The target is a DUF1653 domain-containing protein from Microbacteriaceae.

Target sequence: MPGRYRHFKGGEYEVVLVARDVETEEPVVVYQALYGEQGHWVRSLAEFTAHVSRDGYEGPRFVRHG

Starting antibody Fv, with VH and VL each numbered sequentially: VH: QVQLVQSGAEVKKPGSSVKVSCKASGGIGRDDSISWVRQAPGQGLEYLGWINLMFGITKYNEKFKGRVTITADKSTSTAYMELSSLRSEDTAVYYCAREIDGSPYDNFPLYWGQGTMVTVSS VL: DVVMTQSPLSLPVTLGQPASISCRSSQSLLTKRGNNNLYWFQQRPGQSPRRLIYKASNRESGVPDRFSGSGSGTDFTLKISRVEAEDVGVYYCMQDLHSPATFGQGTKLEIK

Folding the sequences together gives this model.
Amino acid sequence: MPGRYRHFKGGEYEVVLVARDVETEEPVVVYQALYGEQGHWVRSLAEFTAHVSRDGYEGPRFVRHG
Amino acid sequence: QVQLVQSGAEVKKPGSSVKVSCKASGGIGRDDSISWVRQAPGQGLEYLGWINLMFGITKYNEKFKGRVTITADKSTSTAYMELSSLRSEDTAVYYCAREIDGSPYDNFPLYWGQGTMVTVSS
Amino acid sequence: DVVMTQSPLSLPVTLGQPASISCRSSQSLLTKRGNNNLYWFQQRPGQSPRRLIYKASNRESGVPDRFSGSGSGTDFTLKISRVEAEDVGVYYCMQDLHSPATFGQGTKLEIK
């Protein structure tokens, strides 16, 4: 799943890799902001790929964009 | 330790404009947004719109489109709400509130500012 | 706009007794994933609103377990199992599935 993604509120990101938490073994997404200081962030795979339904938006939290 | 601090009370004449500030502090996620809600004296709550602080993307309640402008200064983590062509019925407490992106919080705002009283009188 | 209708608008309650507030929406708040985009807020006198319940039935952290939310689709209920003096205030339901977000009129809870 590495590649370009857009958060439904407009932020653009590059997913670098998917790793596993050593204690929980849950998959986590490592991604980089393509704006500002371009920091790296971590979020669970479940949360990264979650479906969002609100304020007239229906779809994934992060949309593949390249 | 998220806090939202709003600018002080304002007294305005009909036909003028007001601009209320809302400074967000603490570790705020970059995909979070600031929503604006008002409450006229003795009345309920009314939604105005929201802005993403980082990108300036906005969405307005169509009832206020044309009179309300929501902006942000990402360098200071501050959102602004400007309401123009003020009328006496715009007298209200104006709140900003922060939405947090992600479960369980990818929902309507959890953290609210202290409110800013705007009084419109001749 | 989605209209949110609360009843009652005024709710005097004897201390220690249960309270129940109804909220009805003009459109379904049930998502395809089975969640309901319905929220309950409490506003104590002189204070900013505070979120109590999110997604119809989930209690916010720090909210006493005497508060519970239920319902689905268009009909929702907030219950307080035993009202305490600190519960005085106005309660609002709100939806954020449909744009714009809209609030109910509020229910004023008082100790009689």

All structures and binding effects described here come from computation, and none has been measured.

Round 1 changes VL Leu97 to Asp in CDR-L3, and the variant ranks far lower than the starting design. The leucine rests against target Ser53, while its backbone hydrogen bonds to the backbone of target Asp55 and Gly56. With aspartate, the complex cannot be modelled reliably, so the new contacts are unknown. Plausibly, the mutation both removes useful packing and brings a negative charge too near target Asp55. The leucine stays.

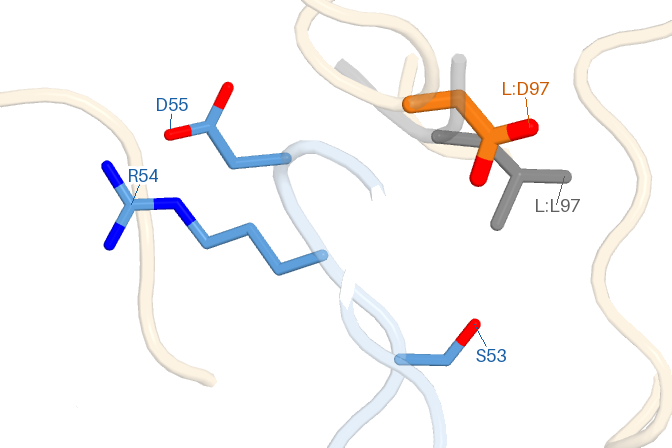
VL Leu97 to Asp, with the old side chain in gray, the new one in orange, and target Ser53, Arg54 and Asp55 in blue. Each close-up shows one of several predicted models, with close polar atoms joined by dashes; the text follows the consensus of the predictions, so the two can differ.

In round 2, VH Gly102 to Val in CDR-H3 ranks lower than the starting design. The glycine only grazes target Arg43, Glu47 and Arg61, and the valine variant has no dependable placement on the target. A branched side chain may be too bulky for this part of the loop, although the uncertain structure cannot confirm that.

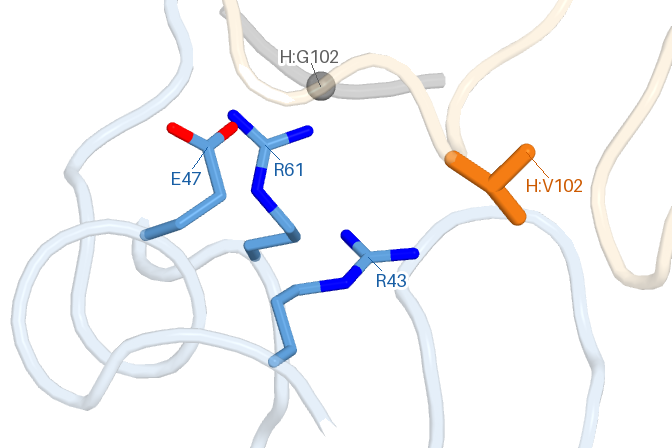
VH Gly102 to Val, with the variant overlaid on the earlier pose beside target Arg43, Glu47 and Arg61.

Round 3 takes VH Phe55 to Ser in CDR-H2, and the design ranks higher. The phenylalanine lies against target Gly10, Gly11 and Tyr35. Serine keeps only the Tyr35 contact, and VH Arg30 loses its own packing against that tyrosine. These losses do not explain the gain, though a small polar residue may fit more easily than a large ring against the target's glycine backbone. VH Ser55 is carried forward in the best design so far.

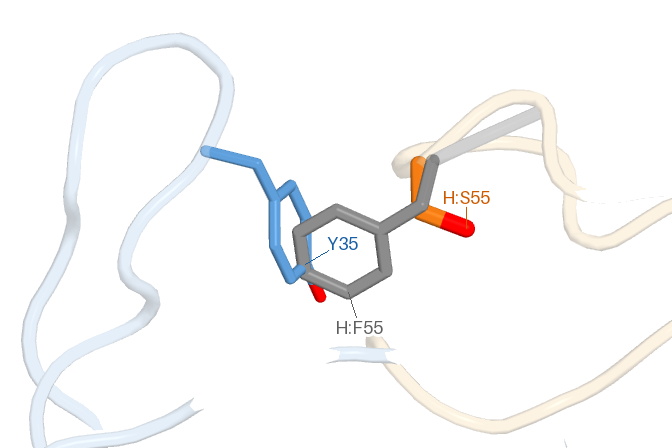
VH Phe55 to Ser next to target Tyr35, with the previous binder overlaid on the new pose.

VH Ser33 to Ile, the CDR-H1 mutation of round 4, ranks lower than the best design so far. The serine hydrogen bonds to target Lys9, whereas isoleucine can only lean against it. Target Arg54 gains a hydrogen bond from the VH Asn107 backbone and packing from VL Asp96, but these apparently do not make up for depriving the lysine of a polar partner.

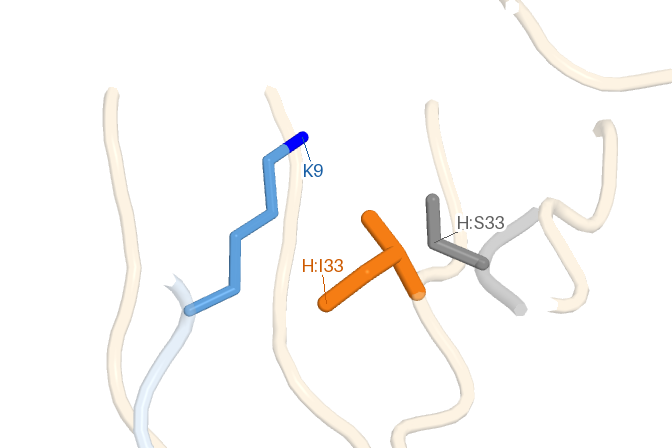
VH Ser33 to Ile beside target Lys9.

Round 5 changes VH Asp106 to Asn in CDR-H3 and leaves the ranking about the same. The aspartate forms a salt bridge with target Arg61, which the neutral amide only brushes, and the VH Asn107 backbone picks up a hydrogen bond to target Arg54. The charge seems dispensable when a similar polar group replaces it, perhaps because VH Asp101 also pairs with target Arg61. With no advantage to the change, aspartate is retained.

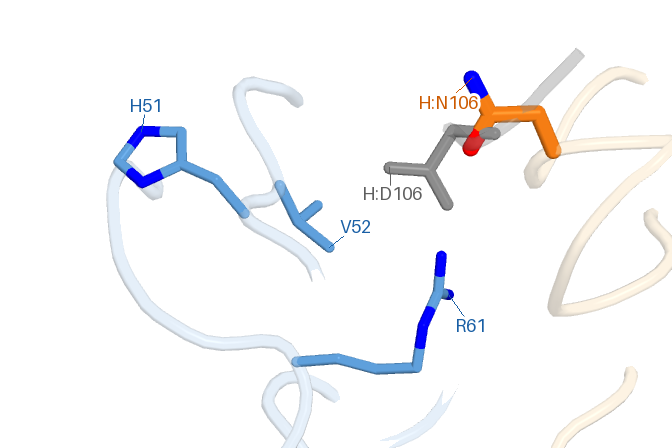
VH Asp106 to Asn near target His51, Val52 and Arg61.

With VH Gly102 to Ala in round 6, the design ranks about level with the best so far. Alanine makes glancing contact with target Glu47 and Arg61 and no longer reaches Arg43, which gains a hydrogen bond from the VH Asp101 backbone. Taken with the valine result, this suggests room for a methyl group but little more. Glycine remains in place.

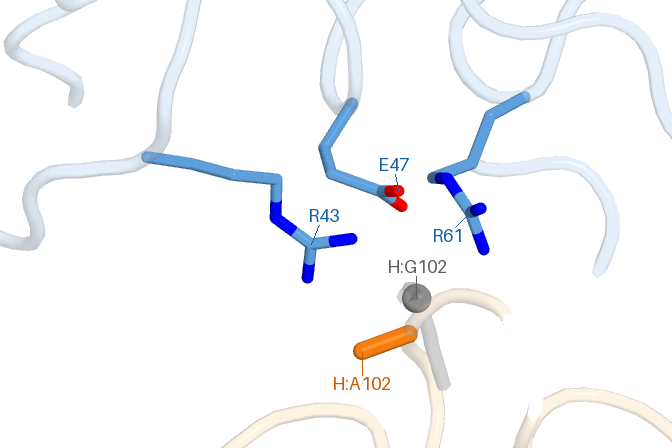
VH Gly102 to Ala among target Arg43, Glu47 and Arg61.

Round 7 tries VH Asp106 to Leu, which ranks lower. The salt bridge to target Arg61 disappears, and leucine finds no lasting contact in its place. Asparagine gives up the same bridge without a penalty, so lost charge alone is an unlikely explanation. More probably, a hydrophobic side chain is poorly suited to this polar spot and has nothing to bury itself against.

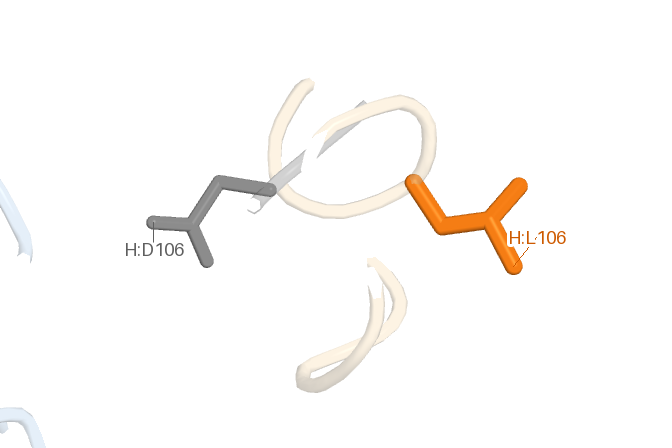
VH Asp106 to Leu, with the previous binder superposed on the new pose and no target residue near enough to show.

In round 8, mutating VH Asp31 to Ile in CDR-H1 lowers the ranking. The aspartate sits against target His7 and hydrogen bonds to Tyr13, and isoleucine maintains neither interaction. Elsewhere, VH Asp106 gains packing with target Val52 and VL Asp96 with target Arg54, while the VH Ser103 backbone loses its hydrogen bond to target Glu47. The lost polar contacts likely outweigh the added packing.

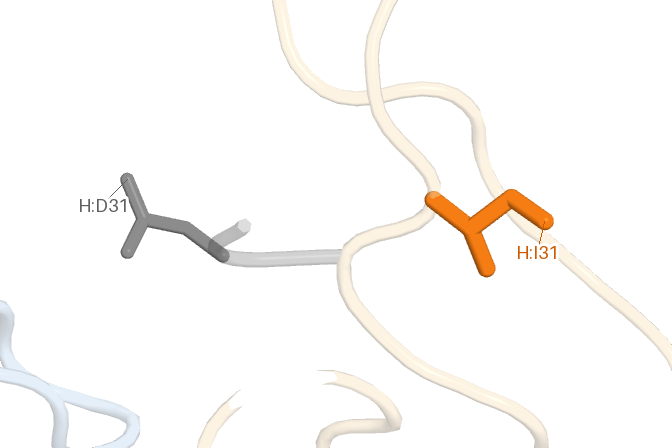
VH Asp31 to Ile, with the previous binder overlaid on the new pose and no target residue within drawing range.

Round 9, VL Arg33 to Asn in CDR-L1, makes little difference to the ranking. Arginine both lies against target His51 and hydrogen bonds to it, while the shorter asparagine hardly reaches the ring. That contact therefore appears to add little to predicted binding. The mutation is not adopted.

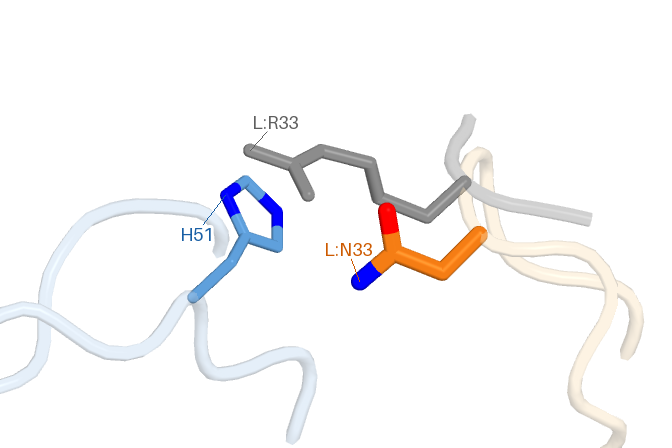
VL Arg33 to Asn beside target His51.

VH Asp106 to Ile ranks lower in round 10. Like leucine, isoleucine gives up the salt bridge with target Arg61 and makes no consistent contact of its own. Two differently shaped hydrophobic residues now fall behind where asparagine holds level, which points to polarity as the property that matters here.

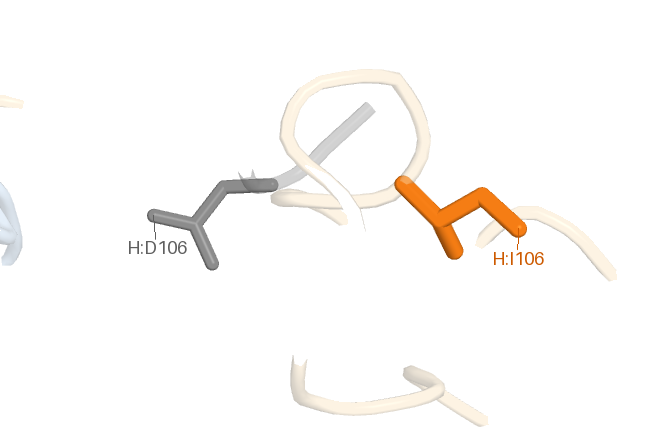
VH Asp106 to Ile, with the previous binder placed on the new pose and no target residue close enough to appear.

Round 11 changes VH Asp101 to Glu in CDR-H3, and the result ranks lower. Glutamate preserves the hydrogen bond to target His7 and the salt bridges with Arg43 and Arg61, but loses the aspartate's packing against His7. VL Arg33 also loses its hydrogen bond to target His51, a loss tolerated in round 9. Since the charge is unchanged, the likely problem is length: an extra methylene may spoil the close fit among these target side chains.

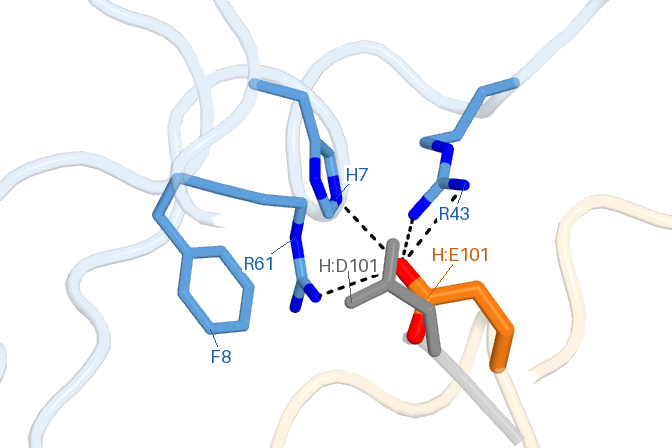
VH Asp101 to Glu with target His7, Phe8, Arg43 and Arg61.

In round 12, VH Ser33 to Thr ranks on a par with the best design so far. Threonine keeps the hydrogen bond to target Lys9 and adds packing against it, and VL Asp96 gains packing with target Arg54. Threonine is branched like isoleucine but has a hydroxyl, which supports the idea that the missing hydrogen bond is the cost in round 4. Serine is kept.

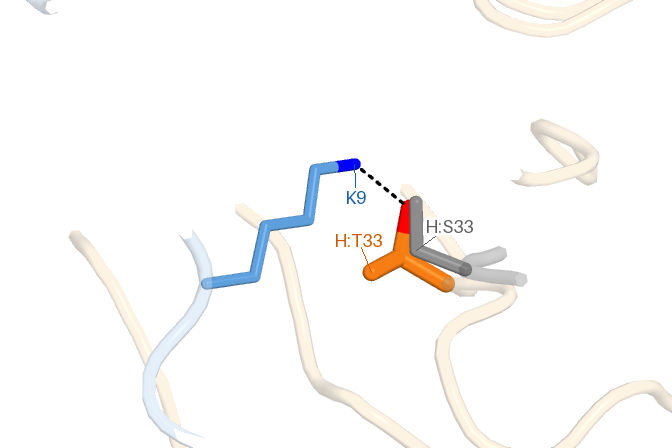
VH Ser33 to Thr next to target Lys9.

Round 13 brings VH Ser103 to Arg in CDR-H3, with essentially no change in rank. This position hydrogen bonds to Glu47, in a target helix, through its backbone, so the bond survives the new side chain. Arginine also puts a positive charge close to target Arg61, with no evident net penalty. The best design so far keeps its serine.

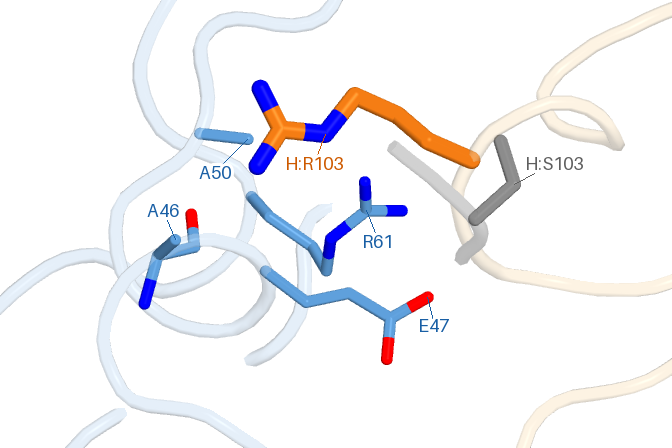
VH Ser103 to Arg near target Ala46, Glu47, Ala50 and Arg61.

Round 14 changes VH Asn52 to Val in CDR-H2, and the design ranks far higher. Asparagine has no stable contact with the target, whereas valine packs against target Lys9. A lysine has a long hydrocarbon stem as well as a charged tip, and this one already has polar partners in VH Ser33 and Glu99. Valine probably complements them by covering the stem, while also removing an amide that does no visible work at the interface. VH Val52 joins Ser55 in the best design so far.

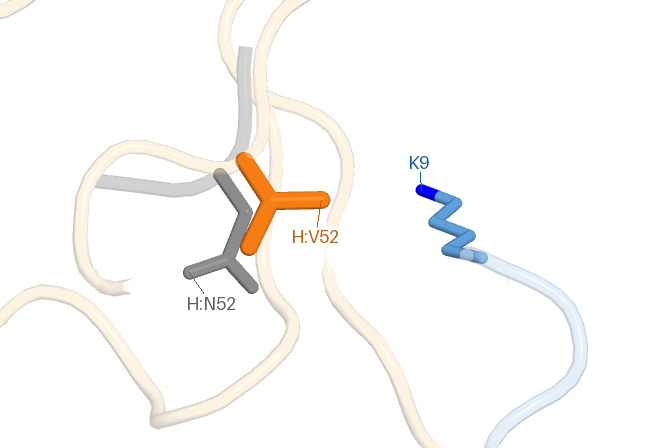
VH Asn52 to Val beside target Lys9.

In round 15, VH Arg30 to Pro in CDR-H1 ranks higher. In the design it is compared with, the arginine lies against target Tyr13, Tyr35 and Trp41. Proline keeps the packing with Tyr13 and Trp41 and engages Tyr35 through a backbone hydrogen bond. Nearby, the VH Asp31 backbone gains a hydrogen bond to target Lys9, and VH Met54 settles against target Trp41. Proline's compact ring suits aromatic surfaces, and its restricted backbone may hold the loop in a shape that favors these contacts. The mutation is carried forward.

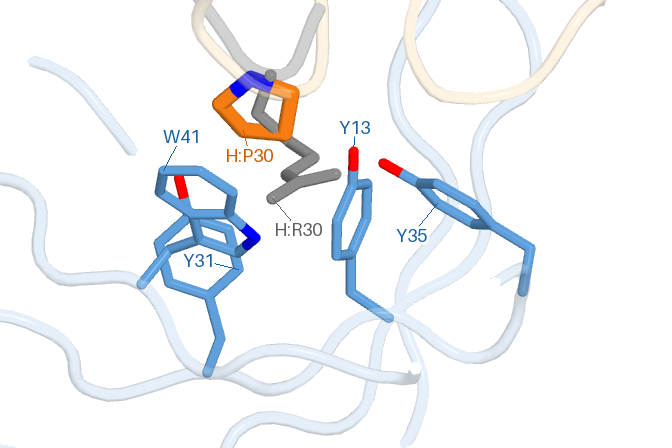
VH Arg30 to Pro among target Tyr13, Tyr31, Tyr35 and Trp41.

Round 16 applies VL Arg33 to Asn to the updated design, and the ranking is about unchanged. Here both arginine and asparagine rest against target His51, although the mutation costs the neighboring VL Lys32 its backbone hydrogen bond to target Glu58. A neutral result in two backgrounds suggests that this position does not depend on a long, charged side chain. Arginine is left in place.

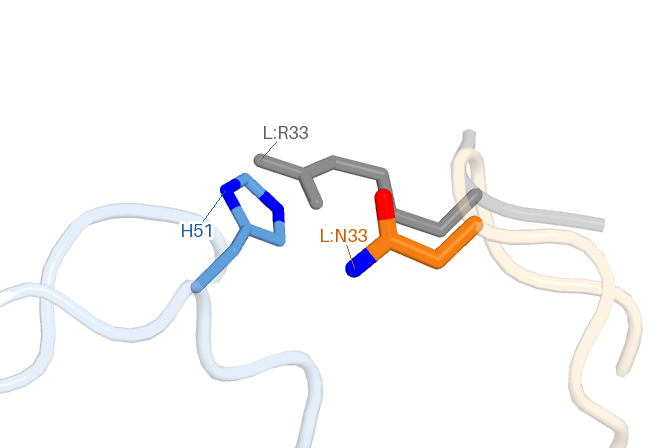
VL Arg33 to Asn next to target His51.

VH Ser33 to Gln, in round 17, ranks roughly even with the best design so far and is not adopted. Despite its greater length, glutamine hydrogen bonds to target Lys9 as serine does. Serine, threonine and glutamine all make this bond and rank alike, while isoleucine lacks it and ranks lower, so hydrogen bonding seems to count for more than size.

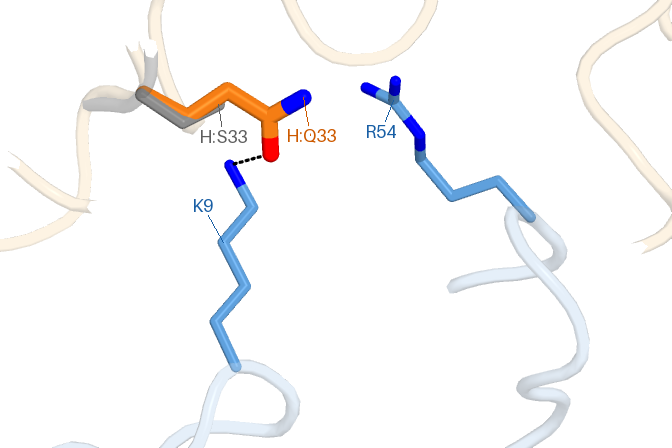
VH Ser33 to Gln with target Lys9 and Arg54.

The best design overall combines VH Phe55 to Ser, VH Asn52 to Val and VH Arg30 to Pro. It ranks far higher than the start, and its interface is predicted with confidence.

Its sequence is: VH: QVQLVQSGAEVKKPGSSVKVSCKASGGIGPDDSISWVRQAPGQGLEYLGWIVLMSGITKYNEKFKGRVTITADKSTSTAYMELSSLRSEDTAVYYCAREIDGSPYDNFPLYWGQGTMVTVSS VL: DVVMTQSPLSLPVTLGQPASISCRSSQSLLTKRGNNNLYWFQQRPGQSPRRLIYKASNRESGVPDRFSGSGSGTDFTLKISRVEAEDVGVYYCMQDLHSPATFGQGTKLEIK

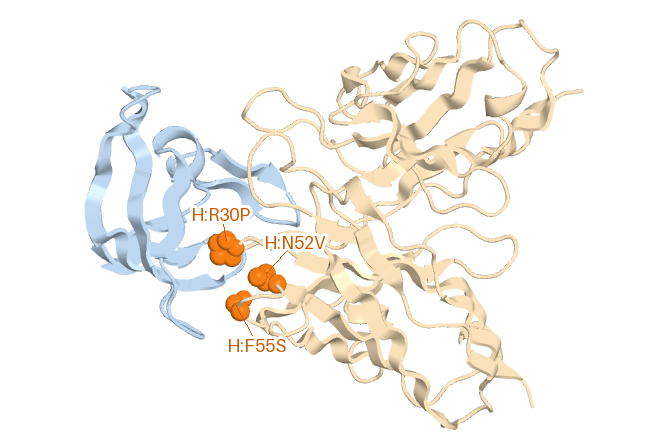
The whole final complex, with the target in pale blue, the binder in pale orange and the side chains that differ from the start as orange spheres.

Against this target, the predictions favor a binder that meets both the polar and the nonpolar parts of target Lys9. That means an acid at VH 99, a hydrogen-bonding side chain at VH 33, and packing from VH Trp50 and Val52, the valine giving the largest gain of the series. They also favor proline at VH 30 against target Tyr13, Tyr35 and Trp41, aspartate at VH 31 for target His7 and Tyr13, and serine over phenylalanine at VH 55.

The target's arginines are matched by acids in the modelled complex. VH Asp101 bridges target Arg43 and Arg61, and VH Glu99 and VL Asp96 pair with target Arg54, though neither of those last two acids is varied here. VH 106, beside target Arg61, does about equally well with aspartate or asparagine. The target stretch from Ser53 to Gly56 is held largely by CDR-L3, through backbone hydrogen bonds and the packing of VL Leu97, with VH Trp50 and Lys59 also engaging target Asp55.

The predictions argue most strongly against aspartate at VL 97. They also disfavor hydrophobic replacements at VH 31, 33 and 106, the longer acid at VH 101, and valine at VH 102, where glycine or alanine fits. VH 103 and VL 33 tolerate the substitutions tried, with no gain in predicted binding.